Designing a minibinder against RaiA

This site on the bacterial ribosome-associated translation inhibitor RaiA combines a strand edge, a loop and a helix bearing both charges. A binder has to satisfy these polar groups well enough to repay the cost of displacing their water. All structures and binding effects here are computed, not measured.

Target: MEFTLTTRHFQPTETLRSRIEKHMEKLDRFNSLIQHVEVILDLDGNMRKAEIVLKTKKNIITAKATNHDPYTAFDQAYKKLKSQLVKLDDRIREHNGK

Starting binder: MKVDATYKFSKKGLKPTITFESGDILTLEVEKKDGSNISNKIVDDILNAVNEVAEKAKSAEEFKSLLKSKVEEIEKKSGKKLKYEFELKKN

A model of the two together, with the target as the first chain:
């Protein structure tokens, strides 16, 4: 899956990139719905702020989390995003299939 | 030097966009020349090269020059043909 990663006030490691990519691959079942995914990680003091913006044809889904650990911040934001995406997909299928 | 980076990752390649404190913007776009999927090793080597150059470079022009040299080295070491383009937009 295609995605963008923006880091602010720190540089990403290959381990961080790999983790994000593996999580994005888990969204491949929604690939026809997803137009763009952007991951934004920002170091704010000692805290990592994670934001994920997912754009569909008609909707924008945003999820945010903050943690001392950038991996945890991303994981928490991803979990929220996936929950919203599943609900959106269910609504679209319900509208189309009914 | 202090930079912000945005990476666009896809199966075909990557596109780092480096924003300097001056407002200058350096864009690099890298794909395999034959259009096949790029390996994670090449992607991670380029990501590491950006990080290494950020530690050494003192200007956007030097950043571009050093990064270009590292990309050429990565291509040679990989044994793969790459296509890549650099664009430096001055503020």
């Amino acid at each position: 899956m295609e995605f963008t990663l923006t880091t602010r006030h720190f540089q990403p490691t290959e381990t961080l990139r790999s983790r994000i990519e593996k999580h994005m691959e888990k969204l491949d079942r929604f690939n026809s719905l997803i137009q763009h995914v952007e991951v934004i990680l920002d170091l704010d003091g000692n805290m990592r702020k994670a934001e994920i913006v997912l754009k569909t044809k008609k909707n924008i889904i945003t999820a945010k989390a903050t943690n001392h650990d950038p991996y945890t911040a991303f994981d928490q934001a991803y979990k929220k995003l996936k929950s919203q995406l599943v609900k959106l997909d269910d609504r679209i299928r319900e509208h189309n299939g009914k | 030097m202090k930079v912000d980076a945005t990476y666009k990752f896809s199966k075909k390649g990557l596109k780092p966009t480096i924003t300097f404190e001056s407002g200058d913007i350096l864009t690099l776009e890298v794909e395999k020349k034959d259009g096949s999927n790029i390996s994670n090793k090449i992607v991670d080597d380029i990501l590491n090269a950006v990080n290494e150059v950020a530690e050494k470079a003192k200007s956007a022009e030097e950043f571009k020059s050093l990064l270009k040299s590292k990309v050429e080295e990565i291509e040679k070491k990989s044994g793969k043909k790459l296509k890549y383009e650099f664009e430096l937009k001055k503020n």

Each mutant is built from and compared with the reference, the best design so far. Mutations are always in the binder.

Does Y7→F + D44→L make this a weaker binder? Yes, much weaker by prediction. In the reference, Y7 in the binder's first strand pairs its backbone with target L5, while D44 in its first helix forms a salt bridge with target R17. Leucine cannot keep that bridge, but the mutant has no reliable pose, and neither mutation can be singled out.

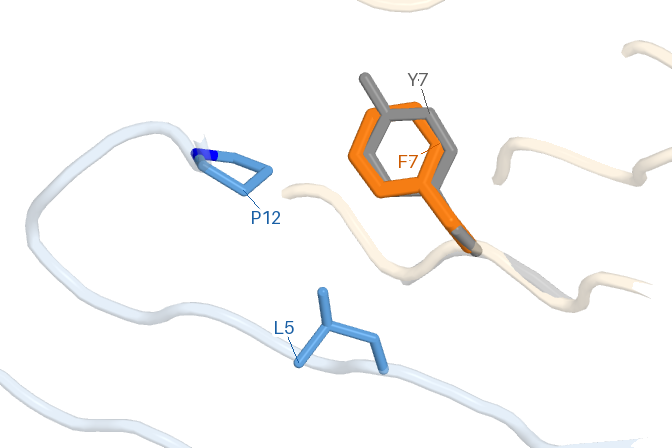
Y7→F overlaid on the reference pose near target L5 and P12, with the old side chain gray, the new one orange and target residues blue. Only one of the repeated predictions is pictured each time, with dashes for its possible hydrogen bonds; the description keeps to bonds found in a majority of the models.

Is N40→R + L47→G enhancing, neutral or detrimental? Detrimental, the prediction says. On the binder's helix, N40 only grazes the target, whereas R40 forms salt bridges with target E21 and E25, though near the like-charged K22. Glycine gives up L47's packing against target P12, T13 and R17, and R17 also loses its bridge to binder D44. These losses may outweigh the new bridges.

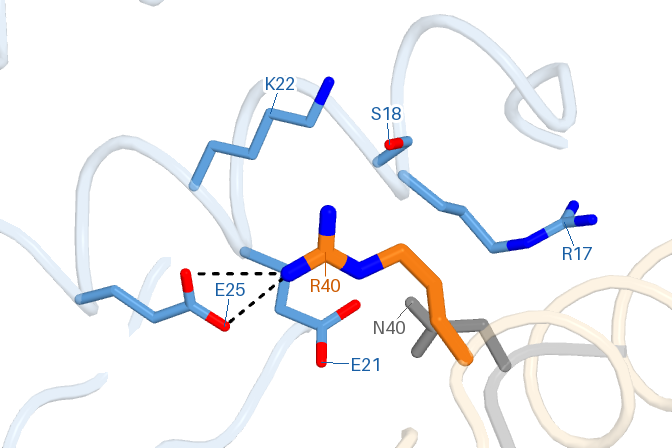
N40→R with target R17, S18, E21, K22 and E25.

Does T6→Y + N51→H strengthen the binder's hold? No, predicted binding gets much weaker. The strand's hydrogen bond to target T6 becomes mere packing, and the helix loses N51's bond to the backbone of target P12. The pose shifts, and binder F9 no longer pairs with target F3. Either larger side chain could be responsible.

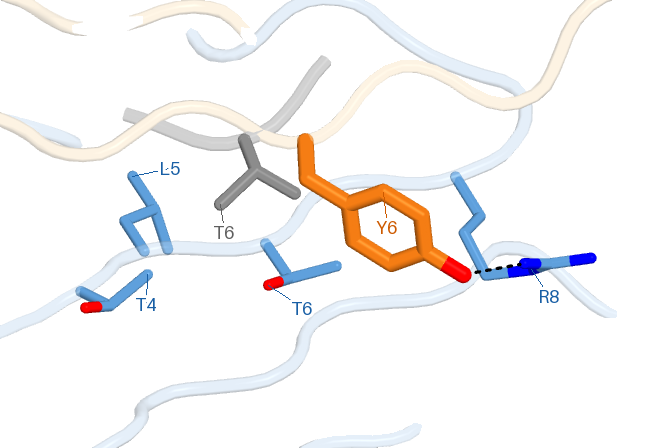
T6→Y with target T4, L5, T6 and R8.

Does P16→I represent an improvement? No, a predicted regression. Neither residue makes steady target contact from this spot in the binder's second strand, and binder D4 even gains contacts with target R8 and H9. The contacts do not explain the loss; perhaps proline helps shape the binder's fold.

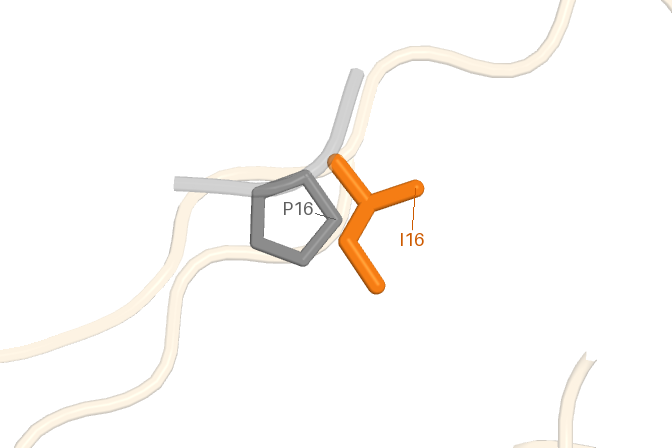
P16→I, with no target residue near enough to draw.

Could you tell me whether L47→G alone makes a weaker binder? Yes, a far weaker one in the model, with no dependable pose. Glycine has no side chain to cover target P12, T13 and R17. The milder loss alongside N40→R suggests that the arginine partly compensates.

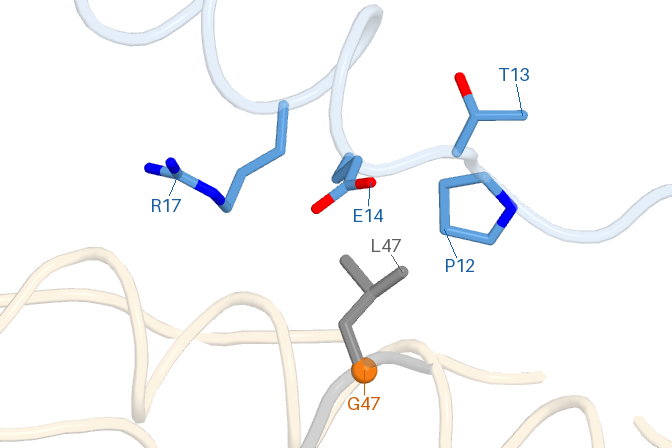
L47→G overlaid on the reference pose near target P12, T13, E14 and R17.

Does K11→Y weaken binding? Yes, sharply, according to the prediction, and no convincing pose emerges. K11, in a binder loop, only brushes target M1 and E25. Its positive charge may suit the nearby acid, but such light contact hardly explains so large a loss.

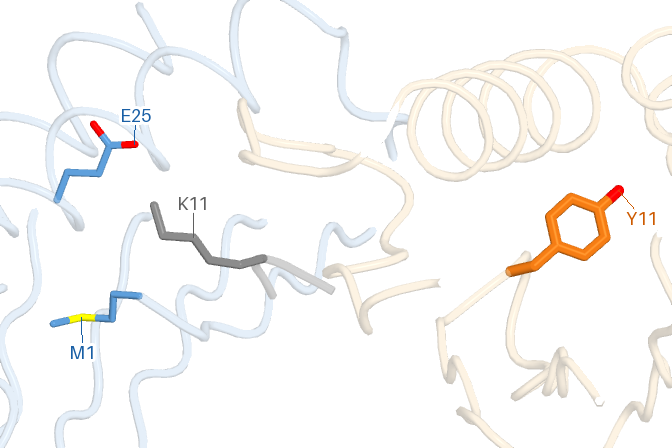
K11→Y overlaid on the reference pose near target M1 and E25.

How would you classify the effect of L47→I on affinity? It is predicted to be detrimental. Isoleucine still packs against target R17 but loses P12 and T13, and binder V43 slips off R17. Branching closer to the backbone probably denies it leucine's reach, so hydrophobicity alone seems insufficient.

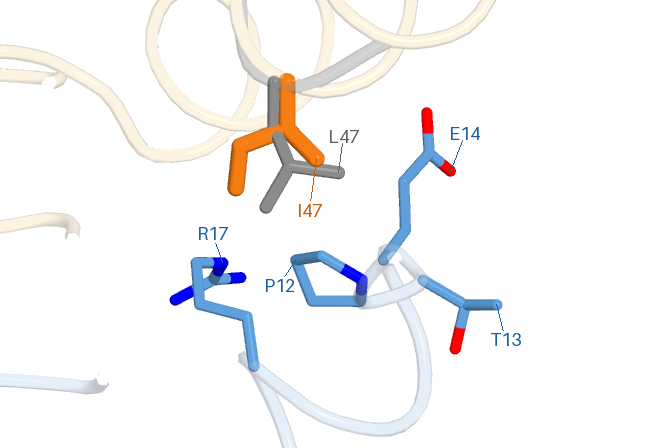
L47→I with target P12, T13, E14 and R17.

Does K8→R + A57→S strengthen the hold on the target? Yes, it strengthens predicted binding, and this mutant becomes the reference. On the binder's strand, R8 keeps lysine's packing against target E2 and T4 but lacks its salt bridge to E2. Loop position 57 makes no steady contact before or after. The contacts leave the gain unexplained, and neither mutation can claim it alone.

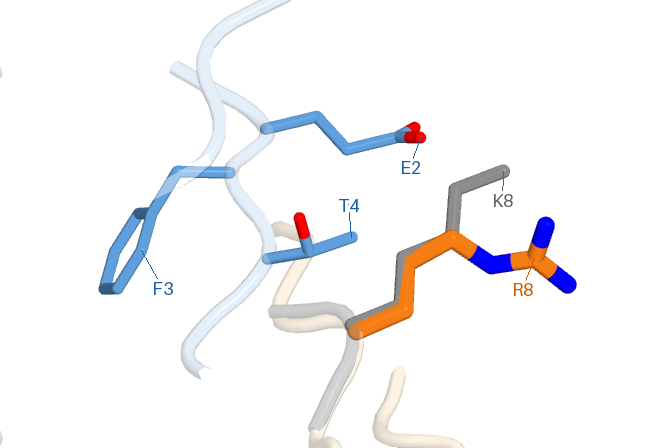
K8→R with target E2, F3 and T4.

Is D44→N an improvement? Yes, a predicted improvement, and it is carried forward. Aspartate attracts target R17 but sits against the like-charged E14. Neutral asparagine, which both donates and accepts hydrogen bonds, bonds to both and plausibly relieves the repulsion. The pose also shifts, moving the strand pairing along by two residues: binder A5, Y7 and F9 now pair with target H9, T7 and L5.

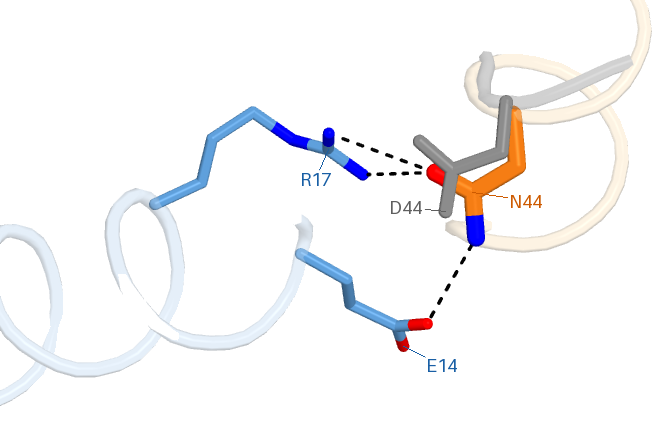
D44→N with target E14 and R17, the old binder overlaid on the new pose.

Might Y7→T make this a weaker binder? Yes, the model makes it far weaker and finds no trustworthy pose. In the new reference, Y7 packs against target F10 and Q11 and hydrogen-bonds to Q11. Threonine also has a hydroxyl, but is probably too short to replace the ring.

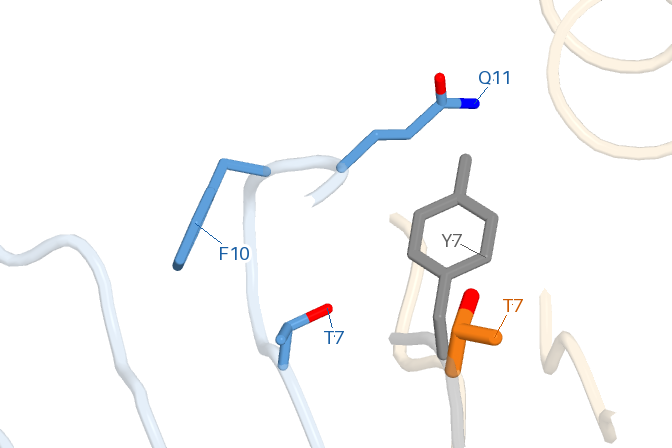
Y7→T overlaid on the reference pose near target T7, F10 and Q11.

Is F9→S enhancing, neutral or detrimental? Neutral, by prediction. Serine keeps the backbone pairing with target L5 but drops the ring's packing against L5, P12 and R17. Binder Y7 picks up P12, while N40 and V43 engage R17, which may make the ring dispensable.

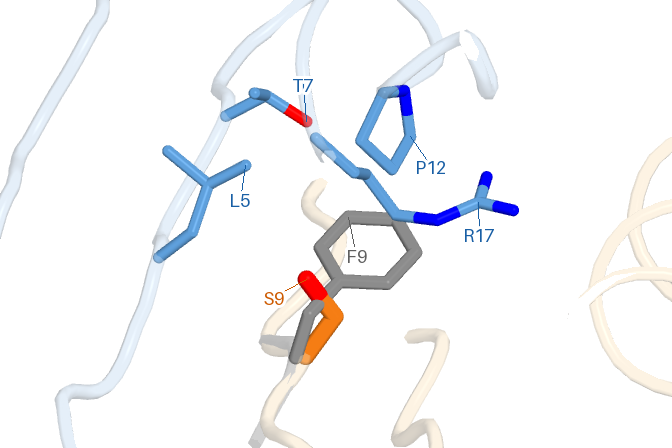
F9→S with target L5, T7, P12 and R17.

Does F9→H + N51→T strengthen the hold? No, predicted binding stays roughly where it is. Histidine keeps the pairing with target L5 and the packing against R17, while binder Y7 again takes over P12. Threonine preserves N51's hydrogen bond to target Q11, and binder R8 gains a salt bridge with target E38. Retaining the hydrogen bonds may be why so little changes.

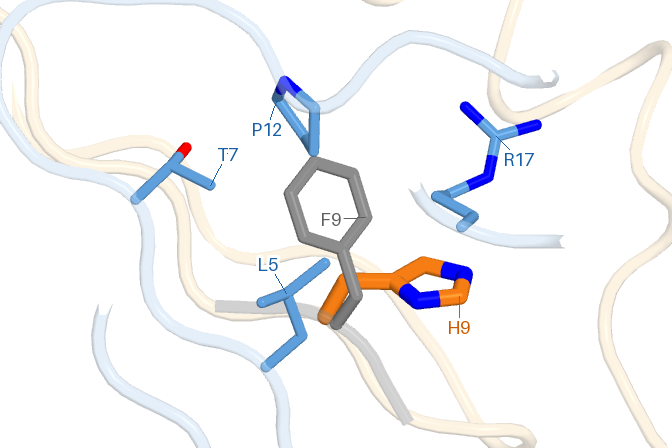
F9→H with target L5, T7, P12 and R17.

Does Y7→D + F9→T represent an improvement? No, a large predicted regression, without a credible pose. Both rings go, Y7's from target F10 and Q11, and F9's from L5, P12 and R17. Since position 9 tolerates serine while Y7→T alone is very costly, losing tyrosine is the likelier cause.

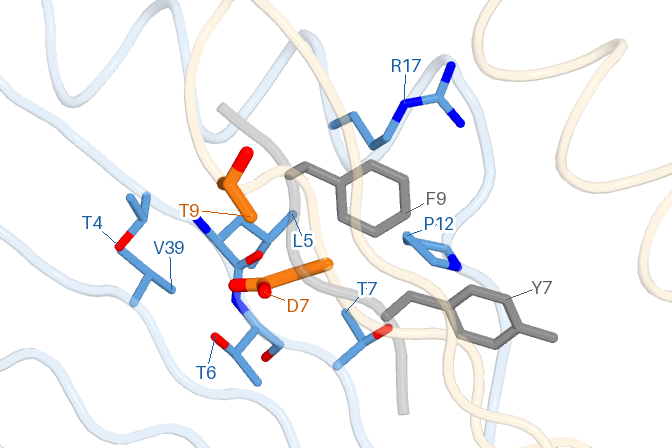
Y7→D + F9→T overlaid on the reference pose near target T4, L5, T6, T7, P12, R17 and V39.

I wonder, does R8→Y make a weaker binder? Yes, a weaker one in the prediction. Binder R8 now only skims target L5 and T6, whereas tyrosine packs against and hydrogen-bonds to target E2. But the pose shifts and binder A5 loses its pairing with target H9, so the new contact may come at the expense of the strand alignment.

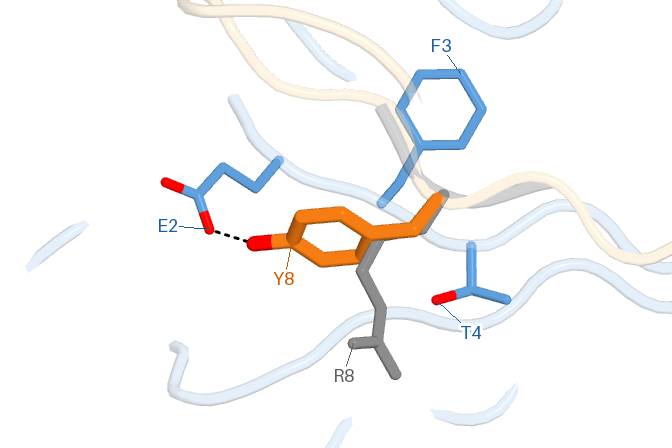
R8→Y with target E2, F3 and T4, the old binder overlaid on the new pose.

Does L47→F weaken binding? Yes, the predicted loss is large. Leucine now packs against target Q11, with a backbone hydrogen bond between them. Phenylalanine instead lies against target P12, E14 and R17, and binder A5 slips back from target H9 to T7. The ring seems too bulky for the reference pose.

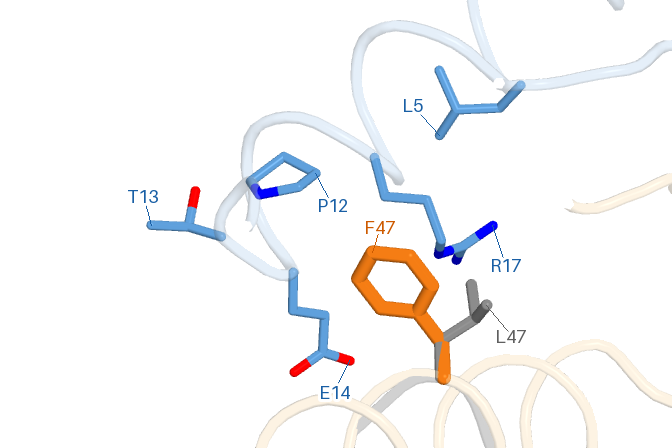
L47→F with target L5, P12, T13, E14 and R17, the old binder overlaid on the new pose.

How does F9→E affect affinity? The computed effect is enhancing, and this mutant becomes the reference. Glutamate keeps the backbone pairing with target L5, still packs against L5 and R17, and adds a salt bridge to R17. Binder Y7 covers target P12, and binder N40 trades E14 for R17. Serine and histidine allow similar packing by Y7 without a gain, so the charge pairing is the likely advantage.

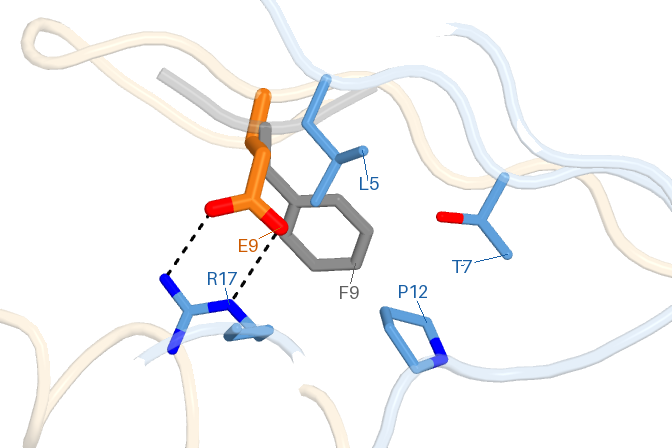
F9→E with target L5, T7, P12 and R17.

The best design overall carries K8→R + F9→E + D44→N + A57→S. It has a confidently modelled interface and is predicted to bind far better than the starting binder.

Final binder: MKVDATYRESKKGLKPTITFESGDILTLEVEKKDGSNISNKIVNDILNAVNEVAEKSKSAEEFKSLLKSKVEEIEKKSGKKLKYEFELKKN

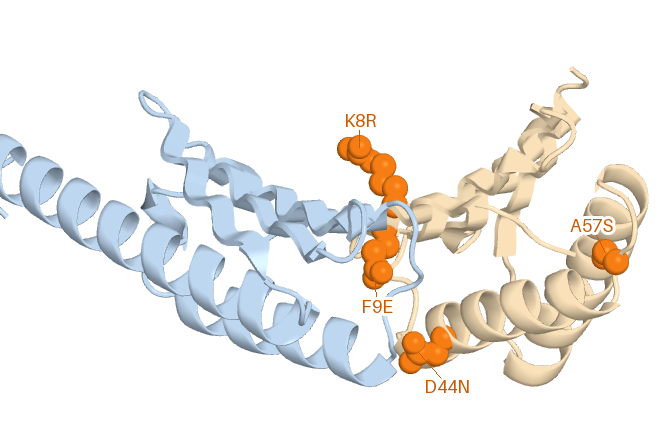
The final complex, target pale blue and binder pale orange, with side chains that differ from the start as orange spheres.

What does RaiA want from a binder? The predictions favor a strand whose positions 5, 7 and 9 pair with target H9, T7 and L5. Position 7 suits tyrosine, which lies along target F10, Q11 and P12. Position 9 tolerates serine or histidine but does best with glutamate facing target R17, and lysine at 11 ends up paired with target E21.

On the binder's helix, the predictions favor a neutral amide at 44 between target E14 and R17, leucine at 47, and a small polar side chain at 51 for target Q11, with N40 and V43 supporting R17. They argue against an acid beside target E14, short replacements for Y7, tyrosine at 8 or 11, isoleucine for P16, and shrinking, reshaping or enlarging L47.